# Designing a minibinder against a cyanobacterial DUF433 protein

This site asks a binder to satisfy mixed chemistry. In one region, acidic and basic side chains lie close together near two tryptophans, so a charge that attracts one neighbour may repel the next. In another, a helix presents methionine and leucine among arginines. The target is a DUF433 domain-containing protein from Cyanophyceae, and the binder is a helical miniprotein of 94 residues. All structures and binding effects described here are predicted by computer, and none has been measured in a laboratory.

Target sequence: MQLEDYFNFLAPNDIRLKGTRVGIETILYDFIHRARTPEEIAQTYPSLTLEQVYATILYYLHNKEAFSKYLADWLEWNHQQVKAQQLNPSPTAIRMRKLRAEQRKKINHAQVSSR

Starting binder: MSELKKELKAKYGLFNNLLFRVRRRAEETGKEISEEDEEEIEEGMEEFEKAAAKVLKEESEEEAEVFEEFLQNLSDEEKAEALLELVKMYFFDQ

The predicted pose of the binder on its target:
């Protein structure tokens, strides 16, 4: 069994664990940047086996330079998503905020009234 | 954090990462998102939505019903925006 047999290589920037929708960046971010153990990662994503988590980490360690770009591009994309949402929330996001605030007011008022 | 909120955070992460990979691939190739990718996004969004509904229902049945009605007439893109905003309210806005 080759280490690559754990993965579906859909594109250079789209590598997933076989039998799952989980991309390797999900595991690698938790391992590298959040300092999570393989066991903690497997607990976070119940569809993954511990073997799959270790295989992903091992594959990364064998291919560090190739995956540094993969991870950097992923991190930049997330940073831009967060920044865009903070600066320019969509009309739907604004409506969702208002709806949630209105529902929380109704719940709080009903709880006080029923006491 | 409840087990349902832990599940919601995991489903959010998986959906967000799937969108990243699919959109990036489409940009690099200059091609439209494939039918297979659209199906995976829809399935991932459905799982994300179900996890959000469980969290809302645990807190308030009425709130869960209102949220589901809000989603019914949204496009897939608008639905994703609403779900992502909900996650921000739970996990990033203190």
């Amino acid at each position: 069994m080759q280490l690559e047999d754990y993965f579906n290589f859909l594109a250079p920037n789209d590598i997933r664990l076989k039998g799952t929708r989980v991309g390797i960046e999900t595991i690698l971010y938790d391992f590298i940047h959040r300092a999570r153990t393989p066991e903690e990662i497997a607990q976070t994503y119940p569809s993954l086996t511990l073997e799959q988590v270790y295989a992903t980490i091992l594959y990364y360690l064998h291919n560090k330079e190739a995956f540094s770009k993969y991870l950097a591009d992923w991190l930049e994309w997330n940073h831009q998503q967060v920044k865009a949402q903070q600066l320019n929330p969509s009309p739907t996001a604004i409506r969702m905020r208002k709806l949630r605030a209105e529902q929380r007011k109704k719940i709080n008022h009903a709880q006080v009234s029923s006491r | 954090m409840s087990e349902l909120k832990k599940e919601l955070k995991a489903k959010y992460g998986l959906f967000n990462n799937l969108l990243f990979r699919v959109r990036r691939r489409a940009e690099e190739t200059g091609k439209e998102i494939s039918e297979e990718d659209e199906e995976e996004i829809e399935e991932g969004m459905e799982e994300f939505e179900k996890a959000a509904a469980k969290v809302l229902k645990e807190e308030s049945e009425e709130e869960a019903e209102v949220f589901e009605e809000f989603l019914q007439n949204l496009s897939d893109e608008e639905k994703a925006e609403a779900l992502l905003e909900l996650v921000k309210m739970y996990f990033f806005d203190q």

Binder helix 1 faces the target's Asp14, Arg16, Glu25, Trp74 and Trp77, while helix 2 pairs glutamates with target Arg16 and Arg21. Helices 3 and 4 meet the target stretch from Ser90 to Arg104. Each variant is made from the running best and compared with it. Substitutions always refer to the binder.

## Glutamate 43 to glycine and lysine 88 to tyrosine

Computed binding holds about level, and the starting design remains the running best. In helix 2, glycine gives up a salt bridge to target Arg21. In helix 4, tyrosine removes a positive charge near target Arg97 and rests against target Gln86. The loss and gain may cancel, or both may be minor.

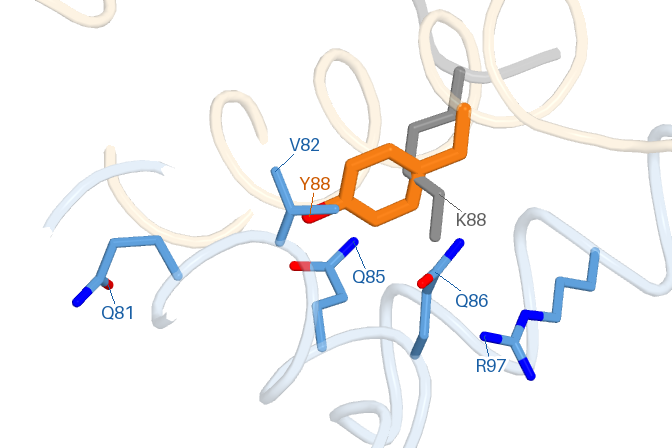
Binder lysine 88 to tyrosine near target Gln86 and Arg97, with the old side chain gray, the new one orange and target residues blue. Throughout, dashed lines are the polar contacts of just the one model drawn; some don't hold up in repeat predictions, and the text doesn't count them.

## Arginine 21 to glutamate

Computed binding goes down, and the variant has no reliable docked position. The original arginine in helix 1 forms salt bridges with target Asp14 and Glu25. Reversing its charge probably turns both attractions into repulsions.

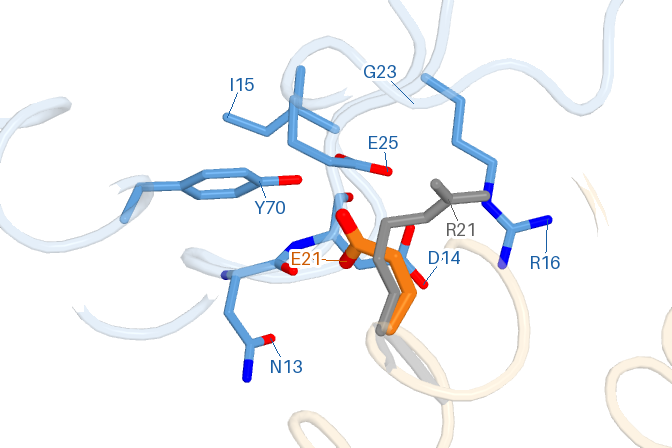
Binder arginine 21 to glutamate, overlaid on the earlier design's pose, near target Asp14, Arg16 and Glu25.

## Valine 66 to isoleucine and phenylalanine 70 to leucine

This pair in helix 3 leaves computed binding essentially unchanged and is not kept. Isoleucine still touches target Leu99 but loses Gln103. Phenylalanine lies across target Thr92, Arg95, Met96 and Leu99, whereas leucine reaches only Met96. The patch seems to tolerate some reshaping when both side chains stay nonpolar.

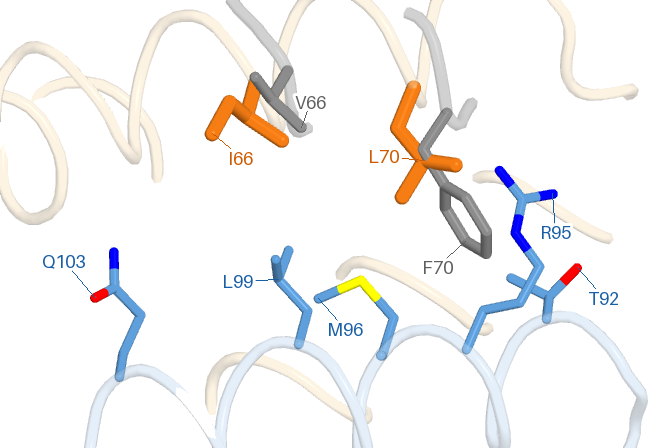
Binder valine 66 to isoleucine and phenylalanine 70 to leucine beside target Met96, Leu99 and Gln103.

## Glutamate 62 to aspartate and glutamate 81 to phenylalanine

Computed binding goes down, with the placement too uncertain to read new contacts. Glu62 in helix 3 only grazes target Gln103. Glu81 in helix 4 hydrogen-bonds to target Ser90, which phenylalanine cannot do. That is a plausible cause, though the substitutions are not tested separately.

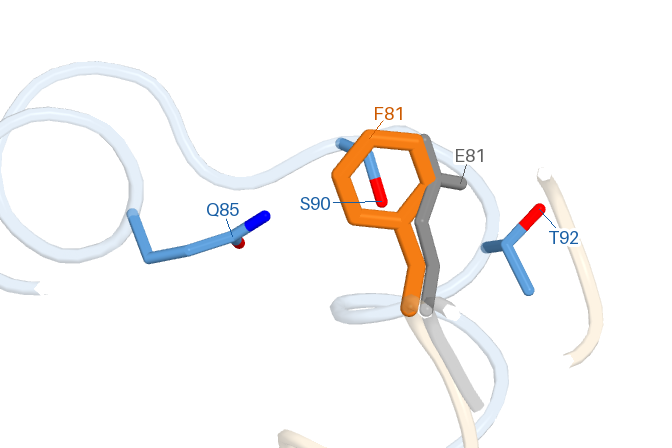
Binder glutamate 81 to phenylalanine near target Gln85, Ser90 and Thr92.

## Leucine 74 to serine

With serine here, computed binding goes down and the model cannot place the binder with confidence. Leu74 sits in a loop and only brushes target Thr92 and Arg95, so its contacts do not explain the drop. It may instead support the binder's own fold.

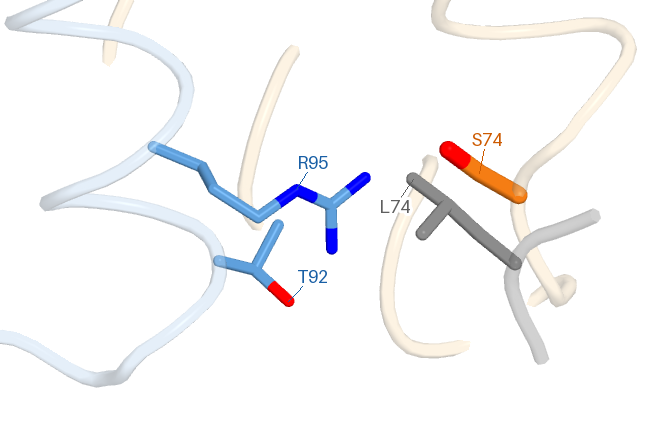
Binder leucine 74 to serine beside target Thr92 and Arg95.

## Arginine 21 to lysine

Computed binding goes up sharply, and this variant becomes the running best. Lysine keeps the salt bridges to target Asp14 and Glu25 and remains near the like charge of target Arg16. It gives up a hydrogen bond to the backbone of target Arg21, stops pressing against target Arg16 and Gly23, and gains contact with target Trp74.

Its compact charged tip may fit this crowded spot better than arginine's broad guanidinium group. The rest of helix 1 also adjusts: binder Asn17 hydrogen-bonds to target Glu25, binder Arg23 hydrogen-bonds to target Gln81, and binder Phe20 reaches target Gln85.

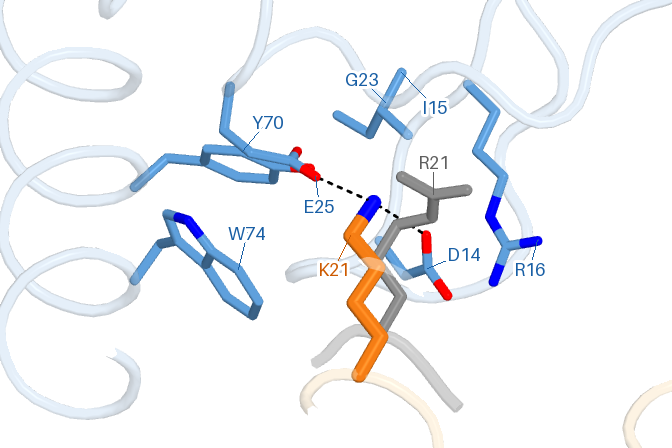
Binder arginine 21 to lysine among target Asp14, Arg16, Glu25 and Trp74.

## Glutamate 40 to arginine

This charge reversal in helix 2 sends computed binding down. Glutamate forms a salt bridge with target Arg16 and touches target Arg21. Arginine pairs with target Asp14 instead, but brings positive charge close to Arg16. Since binder Lys21 and Arg25 already engage Asp14, another base probably adds less than the lost acid provides.

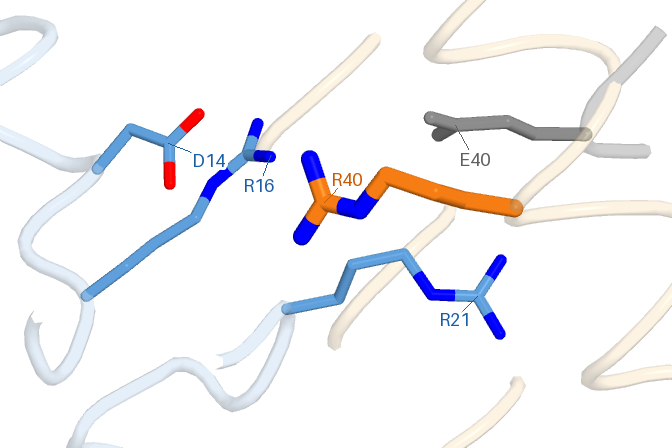
Binder glutamate 40 to arginine near target Asp14, Arg16 and Arg21.

## Arginine 24 to lysine and glutamate 85 to leucine

Computed binding goes down steeply. Arg24 in helix 1 hydrogen-bonds to the backbone of target Asn13 and lies against target Trp77. Lysine trades these contacts for a salt bridge to target Asp73. In helix 4, leucine still touches target Ala93 and Met96 but loses glutamate's salt bridge to Arg97. Either substitution could be responsible.

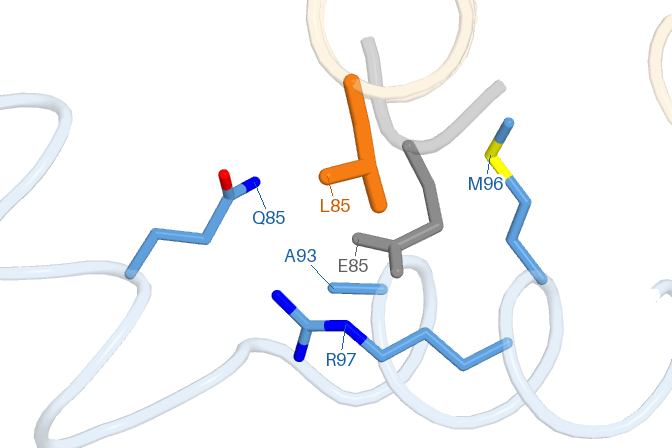
Binder glutamate 85 to leucine beside target Ala93, Met96 and Arg97.

## Glutamate 78 to aspartate

There is no clear change in computed binding, so the running best stands. The shorter acid in helix 4 hydrogen-bonds to target Thr92, which glutamate hardly reaches, while binder Asn17 loses its bond to target Glu25. An exposed hydrogen bond may be worth little because it competes with water.

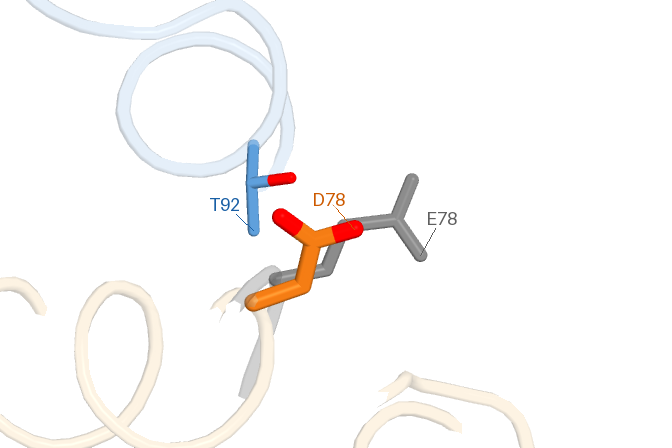
Binder glutamate 78 to aspartate next to target Thr92.

## Asparagine 17 to aspartate and phenylalanine 67 to tyrosine

Computed binding goes up by a large margin, and both substitutions enter the running best. In helix 1, aspartate stays against target Trp74 but loses the hydrogen bond to target Glu25. In helix 3, phenylalanine touches only target Met96, while tyrosine also covers Leu99, Arg100 and Gln103.

An aromatic ring with a polar tip plausibly suits this partly greasy, partly polar surface. However, Phe67 makes the same contacts in the Asp78 variant without a gain, so they cannot be the whole explanation, and neither substitution can be credited alone.

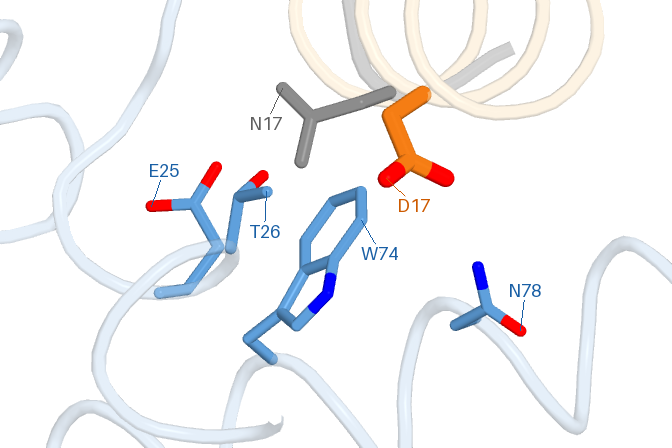
Binder asparagine 17 to aspartate among target Glu25, Thr26, Trp74 and Asn78.

## Arginine 25 to lysine and glutamate 81 to aspartate

Together these bring computed binding down. Arg25 in helix 1 touches target Leu10 and forms a salt bridge with Asp14, whereas lysine makes no lasting contact. Aspartate at position 81 preserves the hydrogen bond to target Ser90. The contacts point toward the loss of arginine's reach, although the shorter acid may contribute.

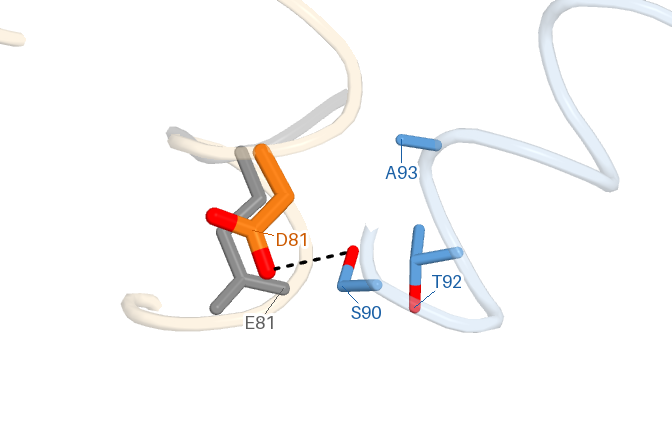
Binder glutamate 81 to aspartate near target Ser90, Thr92 and Ala93.

## Alanine 10 to leucine and glutamate 85 to glutamine

The result is a large fall in computed binding. In helix 1, leucine keeps alanine's contact with target Tyr45 and adds Thr44, but binder Leu14 loses target Val22, possibly through crowding. Glutamine at position 85 is neutral and loses the salt bridge to target Arg97. Both variants that remove this acid fare badly, but each carries a second substitution.

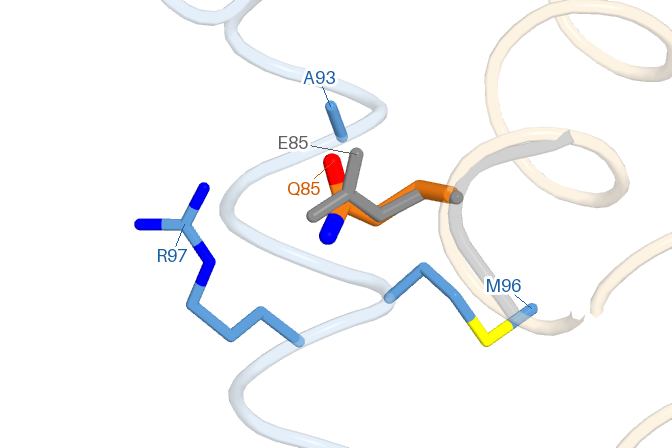
Binder glutamate 85 to glutamine beside target Ala93, Met96 and Arg97.

## Arginine 24 to lysine

Made alone, this substitution drives computed binding far down. Lysine stays against target Trp77 but loses all contact with target Asn13, including the backbone hydrogen bond. Binder Asp37 also loses a salt bridge to target Arg16. Positive charge appears insufficient here, and arginine's long, flat end may be needed to span Asn13 and Trp77. This substitution could also account for the earlier drop seen with Leu85.

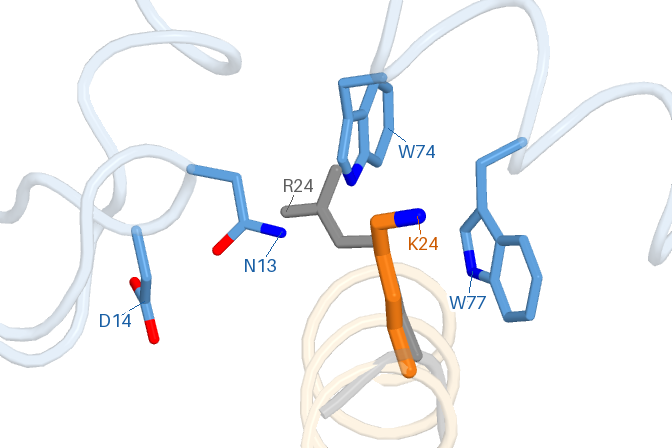
Binder arginine 24 to lysine near target Asn13, Asp14, Trp74 and Trp77.

## Lysine 21 to histidine and glutamate 40 to tyrosine

Computed binding goes down heavily. Histidine hydrogen-bonds to target Asp14 and Glu25 but, being mostly neutral, does not replace lysine's salt bridge to Glu25. Tyrosine lies against target Thr20 and Arg21 and forfeits the salt bridge to target Arg16. Both positions exchange a charge pair for contacts that are probably weaker, and their shares of the loss are unknown.

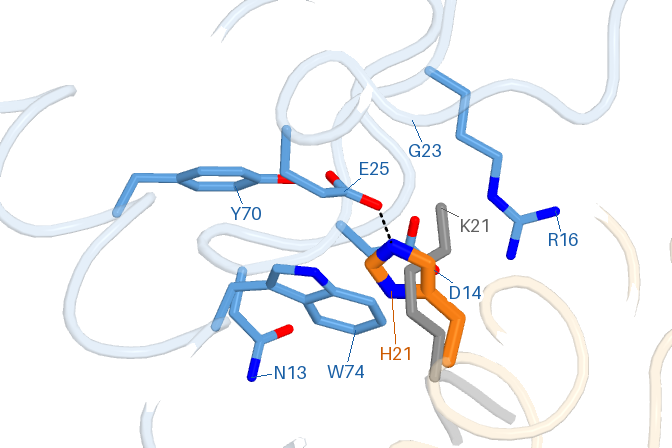
Binder lysine 21 to histidine among target Asp14, Arg16, Glu25 and Trp74.

## Glutamate 43 to tryptophan and glutamate 81 to leucine

Computed binding goes down with this pair. Tryptophan rests on target Arg21 in place of a salt bridge, and binder Glu47 loses its own bridge to that arginine. Leucine cannot hydrogen-bond to target Ser90 and scarcely meets it. Because the Gly43 variant is tolerated, tryptophan's bulk or the change at position 81 seems a likelier cause than the missing Glu43 charge.

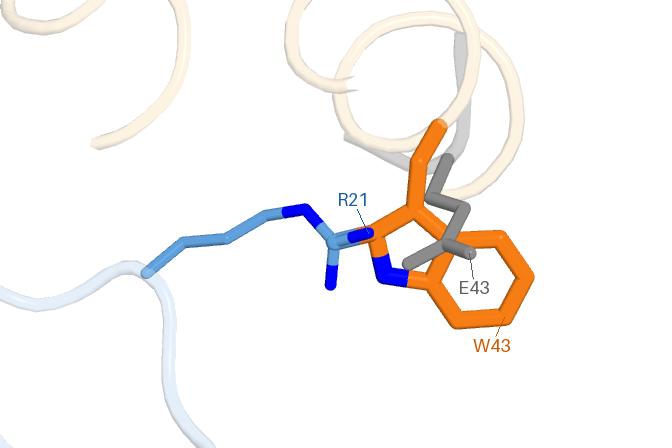
Binder glutamate 43 to tryptophan against target Arg21.

## Leucine 4 to glutamate and methionine 89 to leucine

Computed binding goes up, and both substitutions are carried into the running best. Position 4 in helix 1 has no persistent target contact with either side chain. In helix 4, leucine keeps methionine's contacts with target Arg97 and Arg100 but loses Met96, while binder Glu78 gains contact with target Thr92. These shifts do not clearly explain the gain. Leucine's lower flexibility or the added negative charge might help.

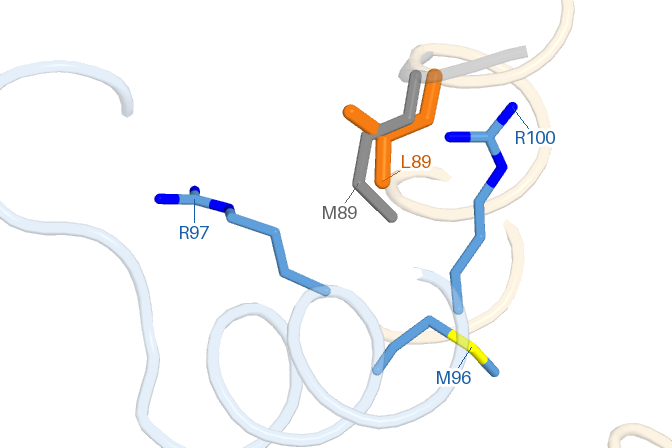
Binder methionine 89 to leucine near target Met96, Arg97 and Arg100.

## Arginine 24 to histidine and glutamate 63 to valine

Computed binding goes down markedly, and no dependable binding geometry emerges. Histidine is shorter than arginine and probably cannot span target Asn13 and Trp77, consistent with the lysine results. Valine removes a helix 3 acid that touches target Gln103 and may add to the loss.

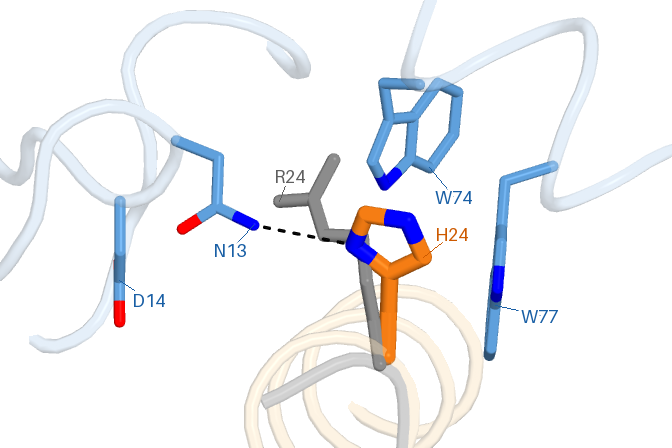
Binder arginine 24 to histidine near target Asn13, Asp14, Trp74 and Trp77.

## The resulting design

The best design overall carries leucine 4 to glutamate, asparagine 17 to aspartate, arginine 21 to lysine, phenylalanine 67 to tyrosine and methionine 89 to leucine. Its computed binding is far above that of the start, and its interface is predicted with confidence.

Final binder: MSEEKKELKAKYGLFNDLLFKVRRRAEETGKEISEEDEEEIEEGMEEFEKAAAKVLKEESEEEAEVYEEFLQNLSDEEKAEALLELVKLYFFDQ

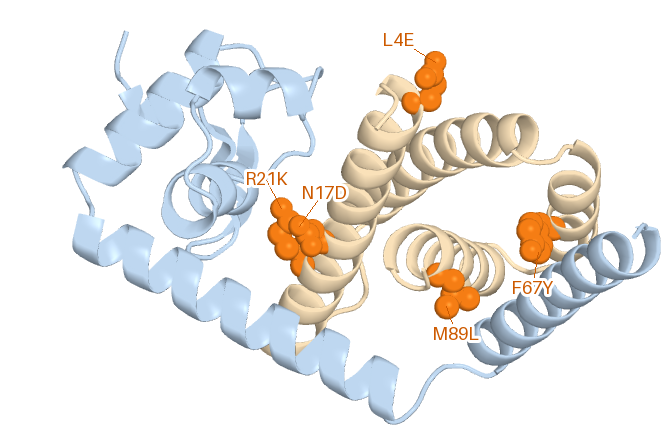
The final complex, with the target pale blue, the binder pale orange and side chains that differ from the start as orange spheres.

## What this target wants from a binder

The clearest predicted preferences lie in binder helix 1. Position 21 favors lysine, paired with target Asp14 and Glu25, while position 24 favors arginine, spanning target Asn13 and Trp77. The same arginine to lysine substitution raises computed binding at the first and lowers it at the second. Paired variants also suggest keeping binder Arg25 beside target Asp14. Binder Phe20, never varied, lies against the target helix bearing Trp74.

Opposite the target's arginines, the predictions favor an acid at binder position 40 and, less certainly, at 85. They also lean toward glutamate at 81, facing target Ser90. The surface around target Met96, Leu99 and Arg100 takes nonpolar and aromatic binder side chains at 66, 67, 70, 86 and 89. Tyr67 and Leu89 arrive together with Asp17 and Glu4, respectively, so their individual value is unresolved.

The predictions argue against reversing the charge at binder positions 21 or 40, replacing Arg24, or putting serine in place of the loop's Leu74. Variants that trade polar contacts for added bulk also tend to lower computed binding.